The site on this CbrC family protein from Pseudomonas poses a mixed chemical problem. Aromatic and methionine side chains lie among aspartates and exposed backbone groups, so a binder has to cover greasy surface while accommodating charge and polarity close by. The starting design is a 64-residue helical minibinder that meets the target with its first two helices.

Target sequence: MTTPLPVFTYYPGKVHYIVASSEACVCCGQARGYLYDGTLYTAHTLEGDICPWCIADGSAARRYDGSFHDVYAMGEAGIKPEVLDEIAYRTPGYPTWQDSQWMHHCGDACEFHGDASAEDISEATPATREHWAEYNGMTVEDWSWAAVGYAPGGDTGFYKFVCRGCKQVLLAWDMS

Starting binder: SLDKIILTDRVQRAERLVEKLPGNEKALKILEIKLRRFLERFPGDEERRAKLEKVVAEQRALAN

Computed backbone of the complex, before any changes:
């Protein structure tokens, strides 16, 4: 009998950094078949990998006095502390070229949905492009320059978030 | 602090990107963004302010 993987409210799809492993979790000592190979920001040195169950219950962040995400901008925007805690301490990181960013909209954190498809970029609405520009301190006229030649997994990263309220697509952006 | 660890890591990753891709306009823009976000949180950091000024000067030179 296998223990089911945790469900992450703000990361509803496959969690990219959760990988099959027979090794024990450095946090709880259990070997439940999966480990997390992403980042946990901490001043402590970890002597191995944590498991996704220790992410979901917050024990890894507590044990290592760490955070998976910077939630400062969400706090400044008035996002509820319960949501800040969930993102910072109980939501796994996602792969990026530079860093992970967590988007918010309509008073809530957004859901992460993986790398944007080429269609997500070519069909990005005016609202999505405007939000992207404001978030990055750029203009909407910069969109075609930033998006030129985009394909998932290439040198340019676009990371898809979806507002849980209005369903607007929001995009984080970086490059390798 | 944890905030400073995170933001320092983000600036350092963007600095490595610019080193890897000298003169790349997108790489410079990414570094500018990370430095501005760092300085919003730590406005008295003179080292990173000087780095931002250098990045902006380089961006202007490439635009001419």
């Amino acid at each position: 009998m296998t223990t089911p993987l945790p469900v992450f409210t703000y990361y509803p799809g496959k969690v990219h950094y959760i990988v099959a492993s027979s090794e024990a979790c450095v946090c709880c000592g259990q070997a439940r078949g999966y480990l997390y190979d992403g980042t946990l920001y901490t001043a402590h040195t970890l002597e191995g990998d944590i498991c996704p169950w220790c992410i979901a219950d917050g024990s890894a962040a507590r044990r290592y006095d760490g955070s998976f995400h910077d939630v400062y901008a969400m706090g400044e925007a008035g996002i509820k502390p319960e949501v800040l805690d969930e993102i910072a301490y109980r939501t796994p990181g996602y792969p990026t070229w530079q860093d992970s960013q967590w988007m918010h909209h309509c008073g809530d954190a957004c859901e992460f949905h993986g790398d944007a498809s080429a269609e997500d970029i070519s069909e990005a609405t005016p609202a999505t492009r405007e939000h992207w520009a404001e978030y990055n301190g750029m203009t909407v006229e910069d969109w075609s320059w930033a998006a030129v030649g985009y394909a998932p997994g290439g040198d340019t990263g676009f990371y898809k978030f979806v507002c849980r309220g209005c369903k607007q697509v929001l995009l984080a952006w970086d490059m390798s | 602090s944890l905030d400073k660890i995170i933001l320092t890591d983000r600036v350092q990753r963007a600095e490595r990107l610019v080193e890897k891709l000298p003169g790349n306009e997108k790489a410079l823009k990414i570094l500018e963004i990370k430095l501005r976000r760092f300085l919003e949180r730590f406005p008295g950091d003179e080292e990173r302010r000087a780095k931002l000024e250098k990045v902006v000067a380089e961006q202007r030179a490439l635009a001419n």

All structures and binding effects described here are computed, and none has been measured. Each trial makes one replacement in the binder and is compared with the current lead, which at first is the starting design.

Trial 1 puts glutamine in place of Lys29, a second-helix residue lying against the target's Met138 and Trp145. The design ranks lower. Glutamine holds no lasting contact, and several first-helix contacts shift too. Lysine's long hydrocarbon stem probably covers these nonpolar groups better than a shorter amide can.

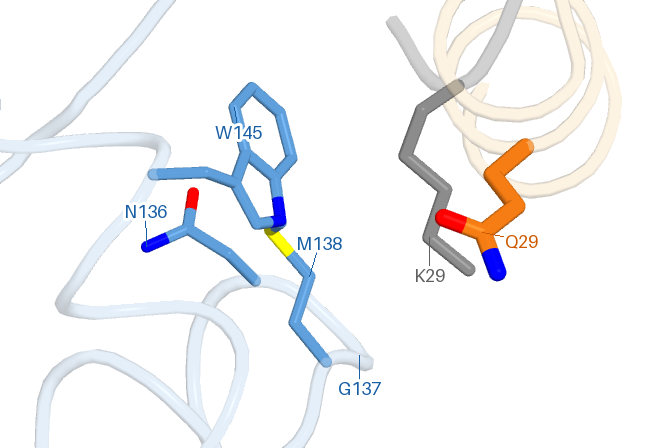
Glutamine (orange) in place of Lys29 (gray), with the target's Met138 and Trp145 among the residues in blue. Dashes in these pictures mark polar contacts in a single prediction; the text counts only contacts that most of the models share.

Further along that helix, Arg41 forms a salt bridge with the target's Asp70 and leans on its Tyr72. With glutamine in place of Arg41, trial 2 ranks lower. The tyrosine contact survives but the salt bridge goes, suggesting that the charge matters.

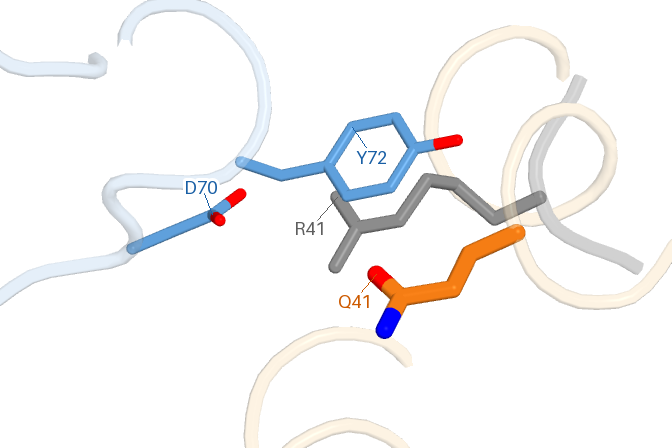
Glutamine in place of Arg41, near the target's Asp70 and Tyr72.

Trial 3 tests valine in place of Arg41, beside the same two target residues, and ranks far lower. Valine also touches Tyr72 without pairing with Asp70, and the binder's Arg37 loses its hydrogen bond to the backbone of target Tyr135. That extra loss, or valine's poorer fit in a helix, may explain the larger drop.

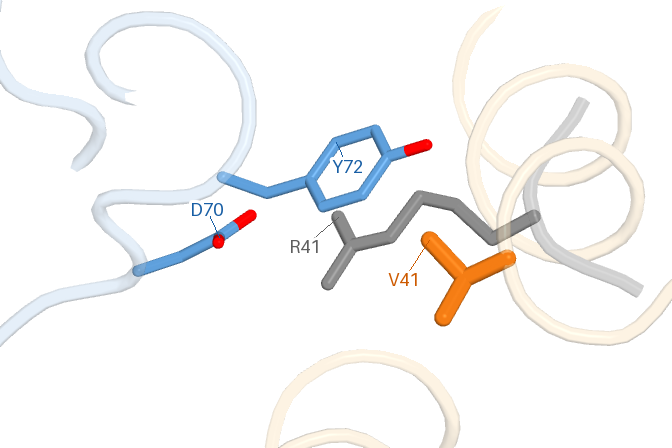
Valine in place of Arg41, near the target's Asp70 and Tyr72.

In trial 4, glutamate goes in place of Arg13, which reaches from the first helix to lie along the target's Gln98 and hydrogen bond to its backbone. The result ranks lower. Glutamate only grazes Gln98, cannot donate that bond, and brings negative charge toward a loop containing target Asp99, any of which could hurt.

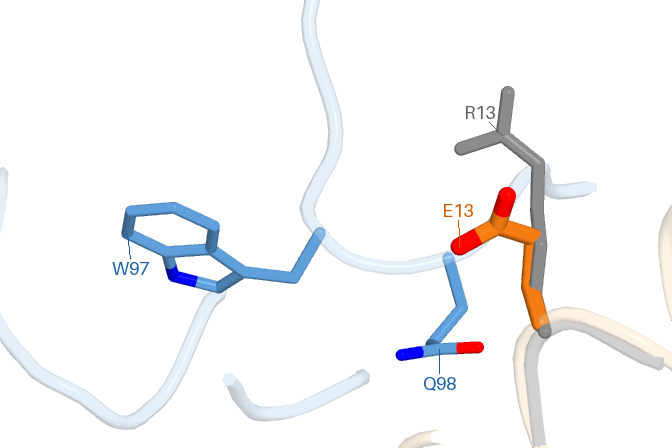
Glutamate in place of Arg13, near the target's Trp97 and Gln98.

Trial 5 uses glutamine in place of Leu21, a loop residue that just brushes the target's Met175 and Ser176. This design ranks higher and becomes the current lead. Gln21 hydrogen bonds to the backbone of Ser176, so the gain likely comes from giving an underused position a polar partner.

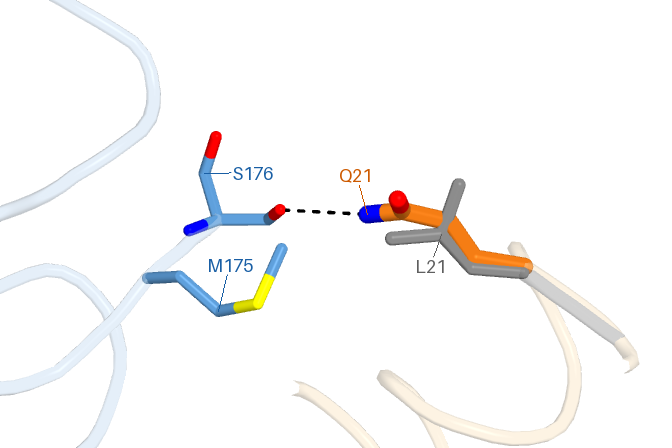
Glutamine in place of Leu21, near the target's Met175 and Ser176.

Early in the first helix, Ile5 rests on the target's Ala43. Valine in place of Ile5, in trial 6, ranks lower. One carbon shorter, valine no longer keeps hold of the alanine, so reach appears to count even at this small patch.

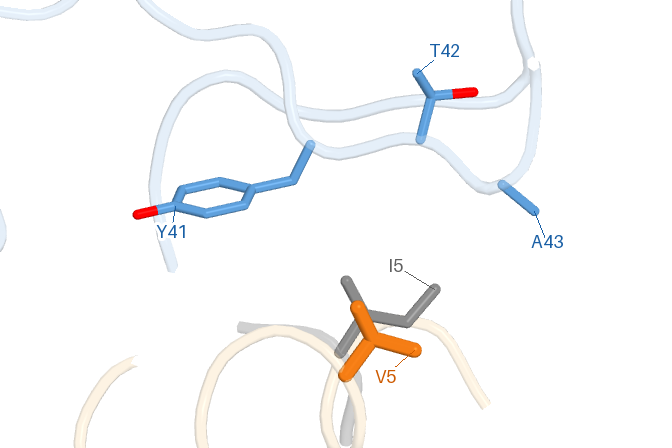
Valine in place of Ile5, near the target's Tyr41, Thr42 and Ala43.

Trial 7 places phenylalanine in place of Ile6, which sits against the target's Tyr41 and Asp70. It ranks lower. The ring keeps both neighbors and adds target Ser67, Phe68 and His69, while binder Leu2 loses target Tyr41 and binder Arg13 loses its hydrogen bond. The ring may be too bulky for this loop surface.

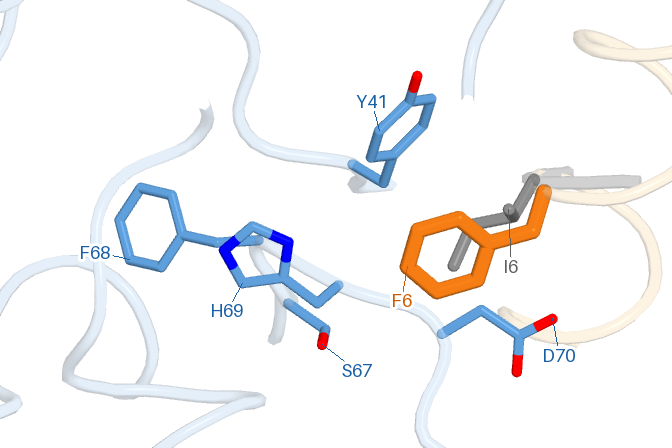
Phenylalanine in place of Ile6, near the target's Tyr41 and Ser67 through Asp70.

Trial 8 has asparagine in place of Lys29, the residue covering target Met138 and Trp145, and the design ranks far lower. Like glutamine, asparagine makes no persistent contact. It is shorter still and less suited to a helix, which plausibly deepens the loss.

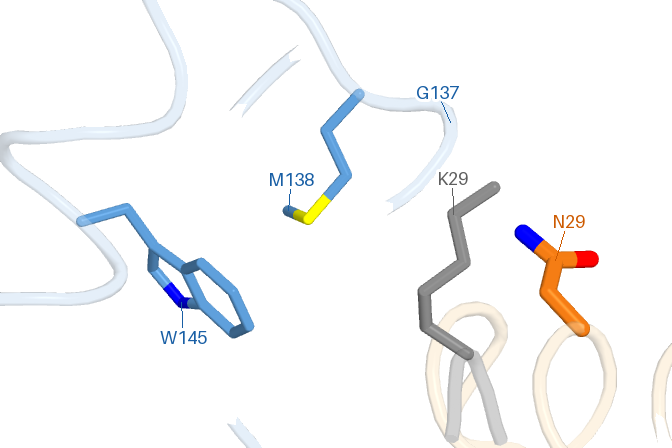
Asparagine in place of Lys29, near the target's Gly137, Met138 and Trp145.

On the second helix, Lys34 forms a salt bridge with the target's Asp99. Trial 9, with alanine in place of Lys34, ranks about the same and is not carried forward. Alanine has no stable partner, so the bridge seems to add little, perhaps because binder Arg10 already pairs with Asp99.

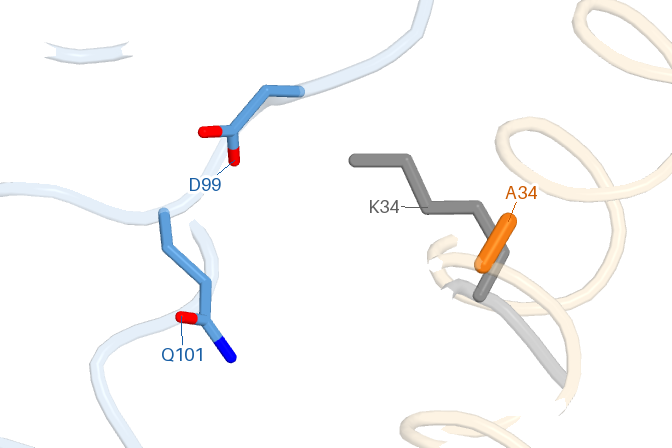
Alanine in place of Lys34, near the target's Asp99 and Gln101.

Trial 10 puts tyrosine in place of Arg41, the partner of target Asp70 and Tyr72. This ranks far lower, and the binder's placement is too uncertain for its contacts to be read. Missing positive charge is common to all three replacements here and is the simplest explanation.

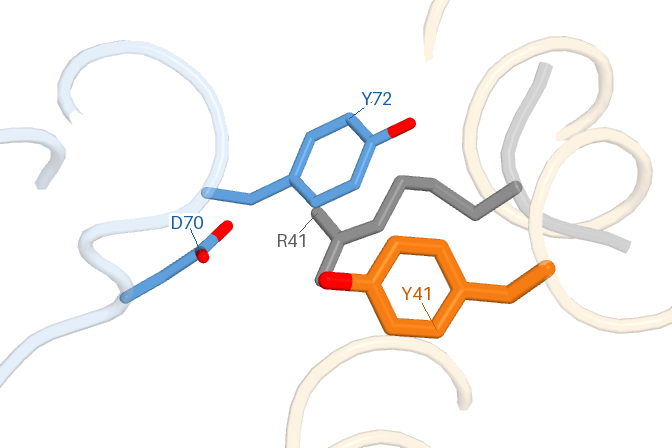
Tyrosine in place of Arg41, near the target's Asp70 and Tyr72.

For trial 11, leucine goes in place of Ile30, which presses from the second helix onto the target strand at Trp173, Asp174 and Met175. The design ranks higher, making it the current lead. Leucine meets the same residues, so the contacts do not explain the gain. A closer fit or leucine's greater helix preference might.

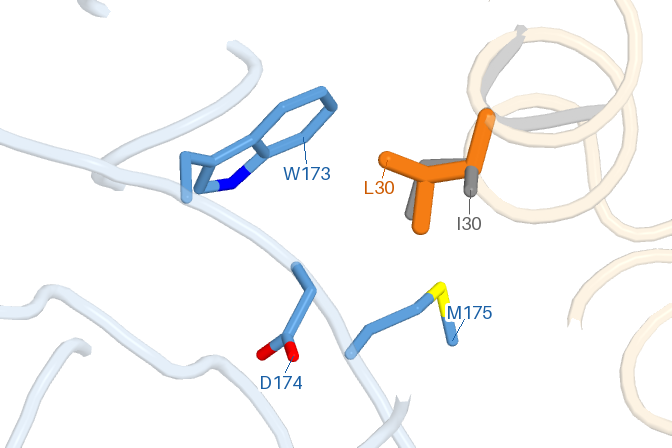
Leucine in place of Ile30, near the target's Trp173, Asp174 and Met175.

Trial 12 brings phenylalanine in place of Ile6 into this new lead, at the spot against target Tyr41 and Asp70. It ranks lower. The ring spreads over the same loop as before, this time without losses elsewhere, which points to the ring's own fit as the likely problem. Touching more of the target does not guarantee better predicted binding.

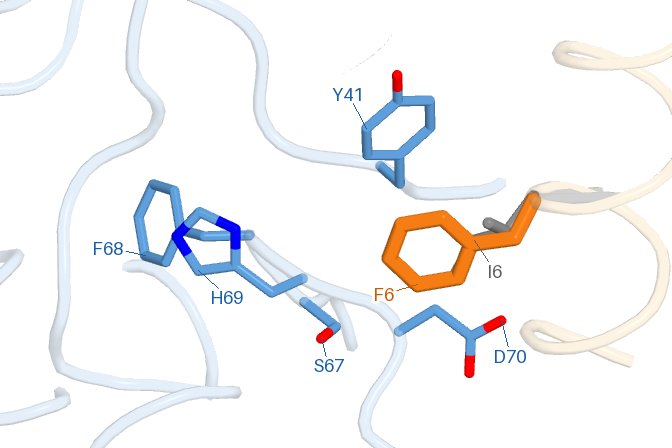
Phenylalanine in place of Ile6, with the target's Tyr41 and Ser67 through Asp70.

In trial 13, glutamine stands in place of Lys34, the lysine paired with target Asp99. The result ranks higher and takes over as the current lead. Gln34 only skims target Gln98 and Asp99. Binder Arg10 gains a hydrogen bond to the Asp99 backbone, while binder Arg13, Ala14 and Leu17 each give up an interaction with Gln98. These shifts leave the gain unexplained, and since alanine made no difference, removing the charge cannot be the whole reason.

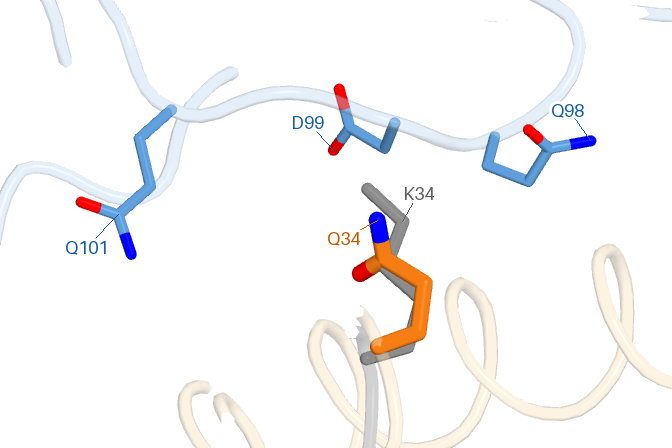
Glutamine in place of Lys34, near the target's Gln98, Asp99 and Gln101.

Trial 14 tries proline in place of Glu25, which lightly touches the target's Trp145 from the start of the second helix. The ranking is essentially unchanged, and the lead stays. Proline makes equally slight contact and is often tolerated in a helix's first turn. Binder Arg37 gains a salt bridge to target Asp99 as Arg10 loses its backbone bond there.

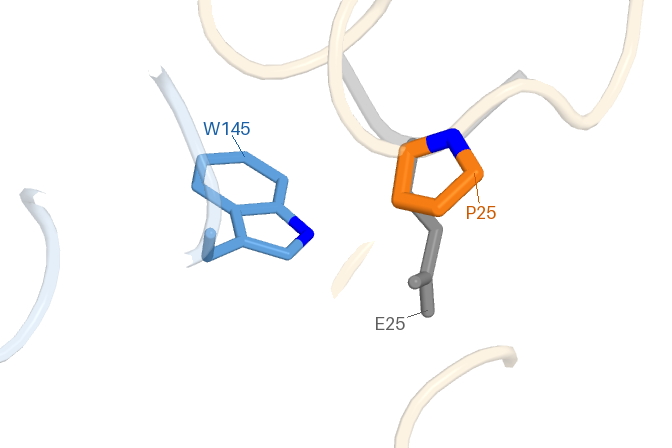
Proline in place of Glu25, near the target's Trp145.

First-helix Asp9 lies against the target's Tyr41 and hydrogen bonds to it. With glutamate in place of Asp9, trial 15 ranks lower. The charge is the same, but the bond is gone and little contact remains. The extra methylene probably carries the carboxylate out of position.

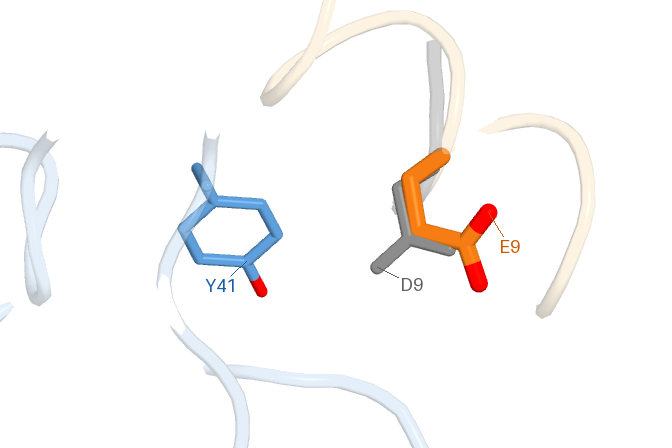
Glutamate in place of Asp9, near the target's Tyr41.

Trial 16 has serine in place of Ala50, a third-helix residue with no regular target contact. It ranks level with the lead and is not kept. Serine also stays clear of the target, which likely explains the indifference.

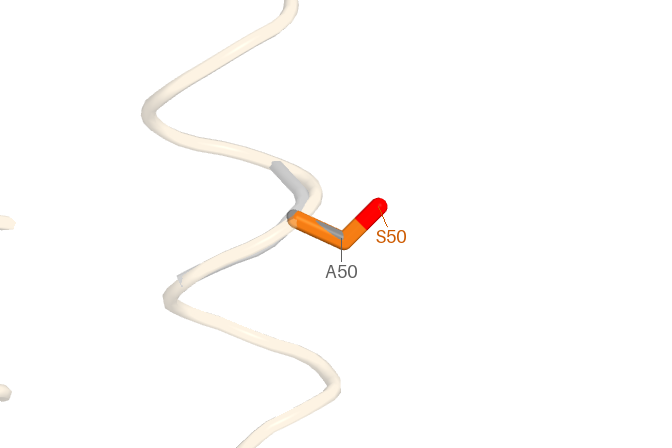
Serine in place of Ala50, with no target residue close enough to draw.

In the current lead, second-helix Arg37 lies on the target's Tyr135 and hydrogen bonds to that residue's backbone and to target Asn136. Glutamine in place of Arg37, in trial 17, ranks far lower. All of those interactions disappear, leaving a faint touch on target Gln101. Arginine's length and hydrogen-bond donors appear necessary to reach this helix.

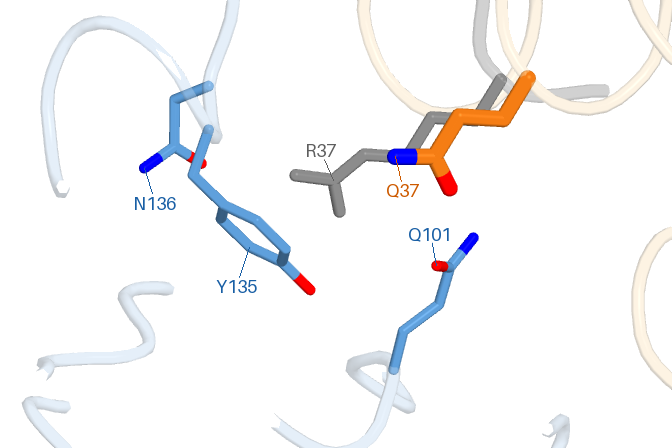
Glutamine in place of Arg37, near the target's Gln101, Tyr135 and Asn136.

Trial 18 puts lysine in place of Glu40, a second-helix residue without a consistent target partner. The design ranks about the same and is not adopted. Lysine forms a salt bridge with target Glu76, while binder Arg10 loses its bond to the target's Asp99 backbone. The two may offset each other, or a peripheral charge pair may simply be worth little.

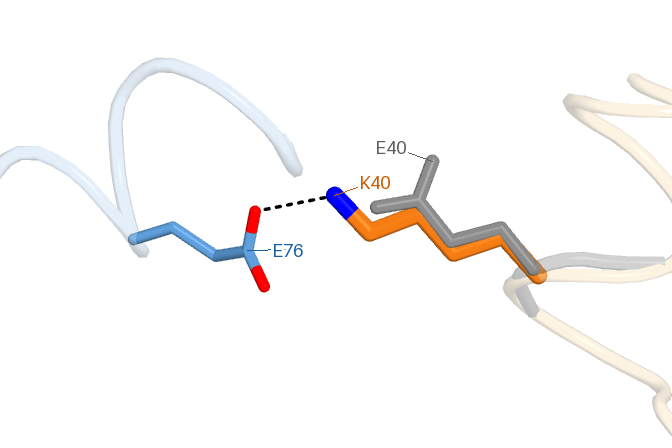
Lysine in place of Glu40, near the target's Glu76.

The best design overall carries glutamine in place of Leu21, leucine in place of Ile30 and glutamine in place of Lys34. It ranks far higher than the start, and its interface is predicted with confidence.

Final binder: SLDKIILTDRVQRAERLVEKQPGNEKALKLLEIQLRRFLERFPGDEERRAKLEKVVAEQRALAN

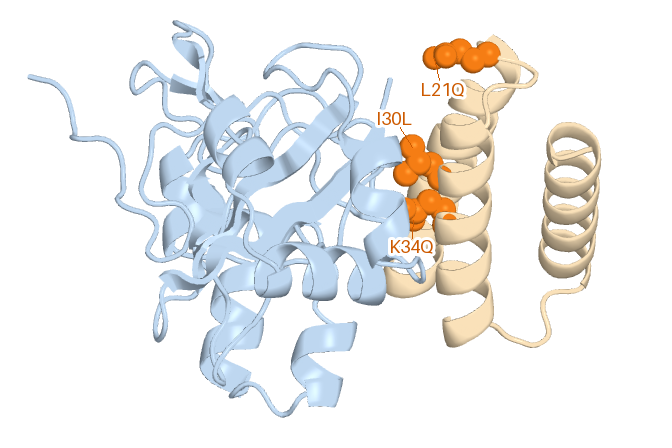
The final complex, with the target pale blue, the binder pale orange and the side chains that differ from the start as orange spheres.

The predictions favor a binder anchored by long, basic side chains on its second helix: Arg41 for the target's Asp70 and Tyr72, Arg37 for its Tyr135 and Asn136, and Lys29 across its Met138 and Trp145. They also favor leucine at binder position 30 against the target's Trp173 to Met175, glutamine at 21 for the target's Ser176 backbone, and glutamine at 34 beside the target's Asp99.

On the first helix, they favor isoleucine at 5 and 6 for the target's Ala43 and Tyr41, the short Asp9 for bonding to that tyrosine, and Arg13 along the target's Gln98. Binder Arg10 bridges target Asp70 and Asp99 in the final model, though it is never replaced. The predictions argue against shortening and neutralizing the basic anchors, trimming position 5, placing phenylalanine at 6, lengthening the acid at 9 or making 13 acidic. Positions 25, 40 and 50 tolerate the replacements tried but gain nothing from them.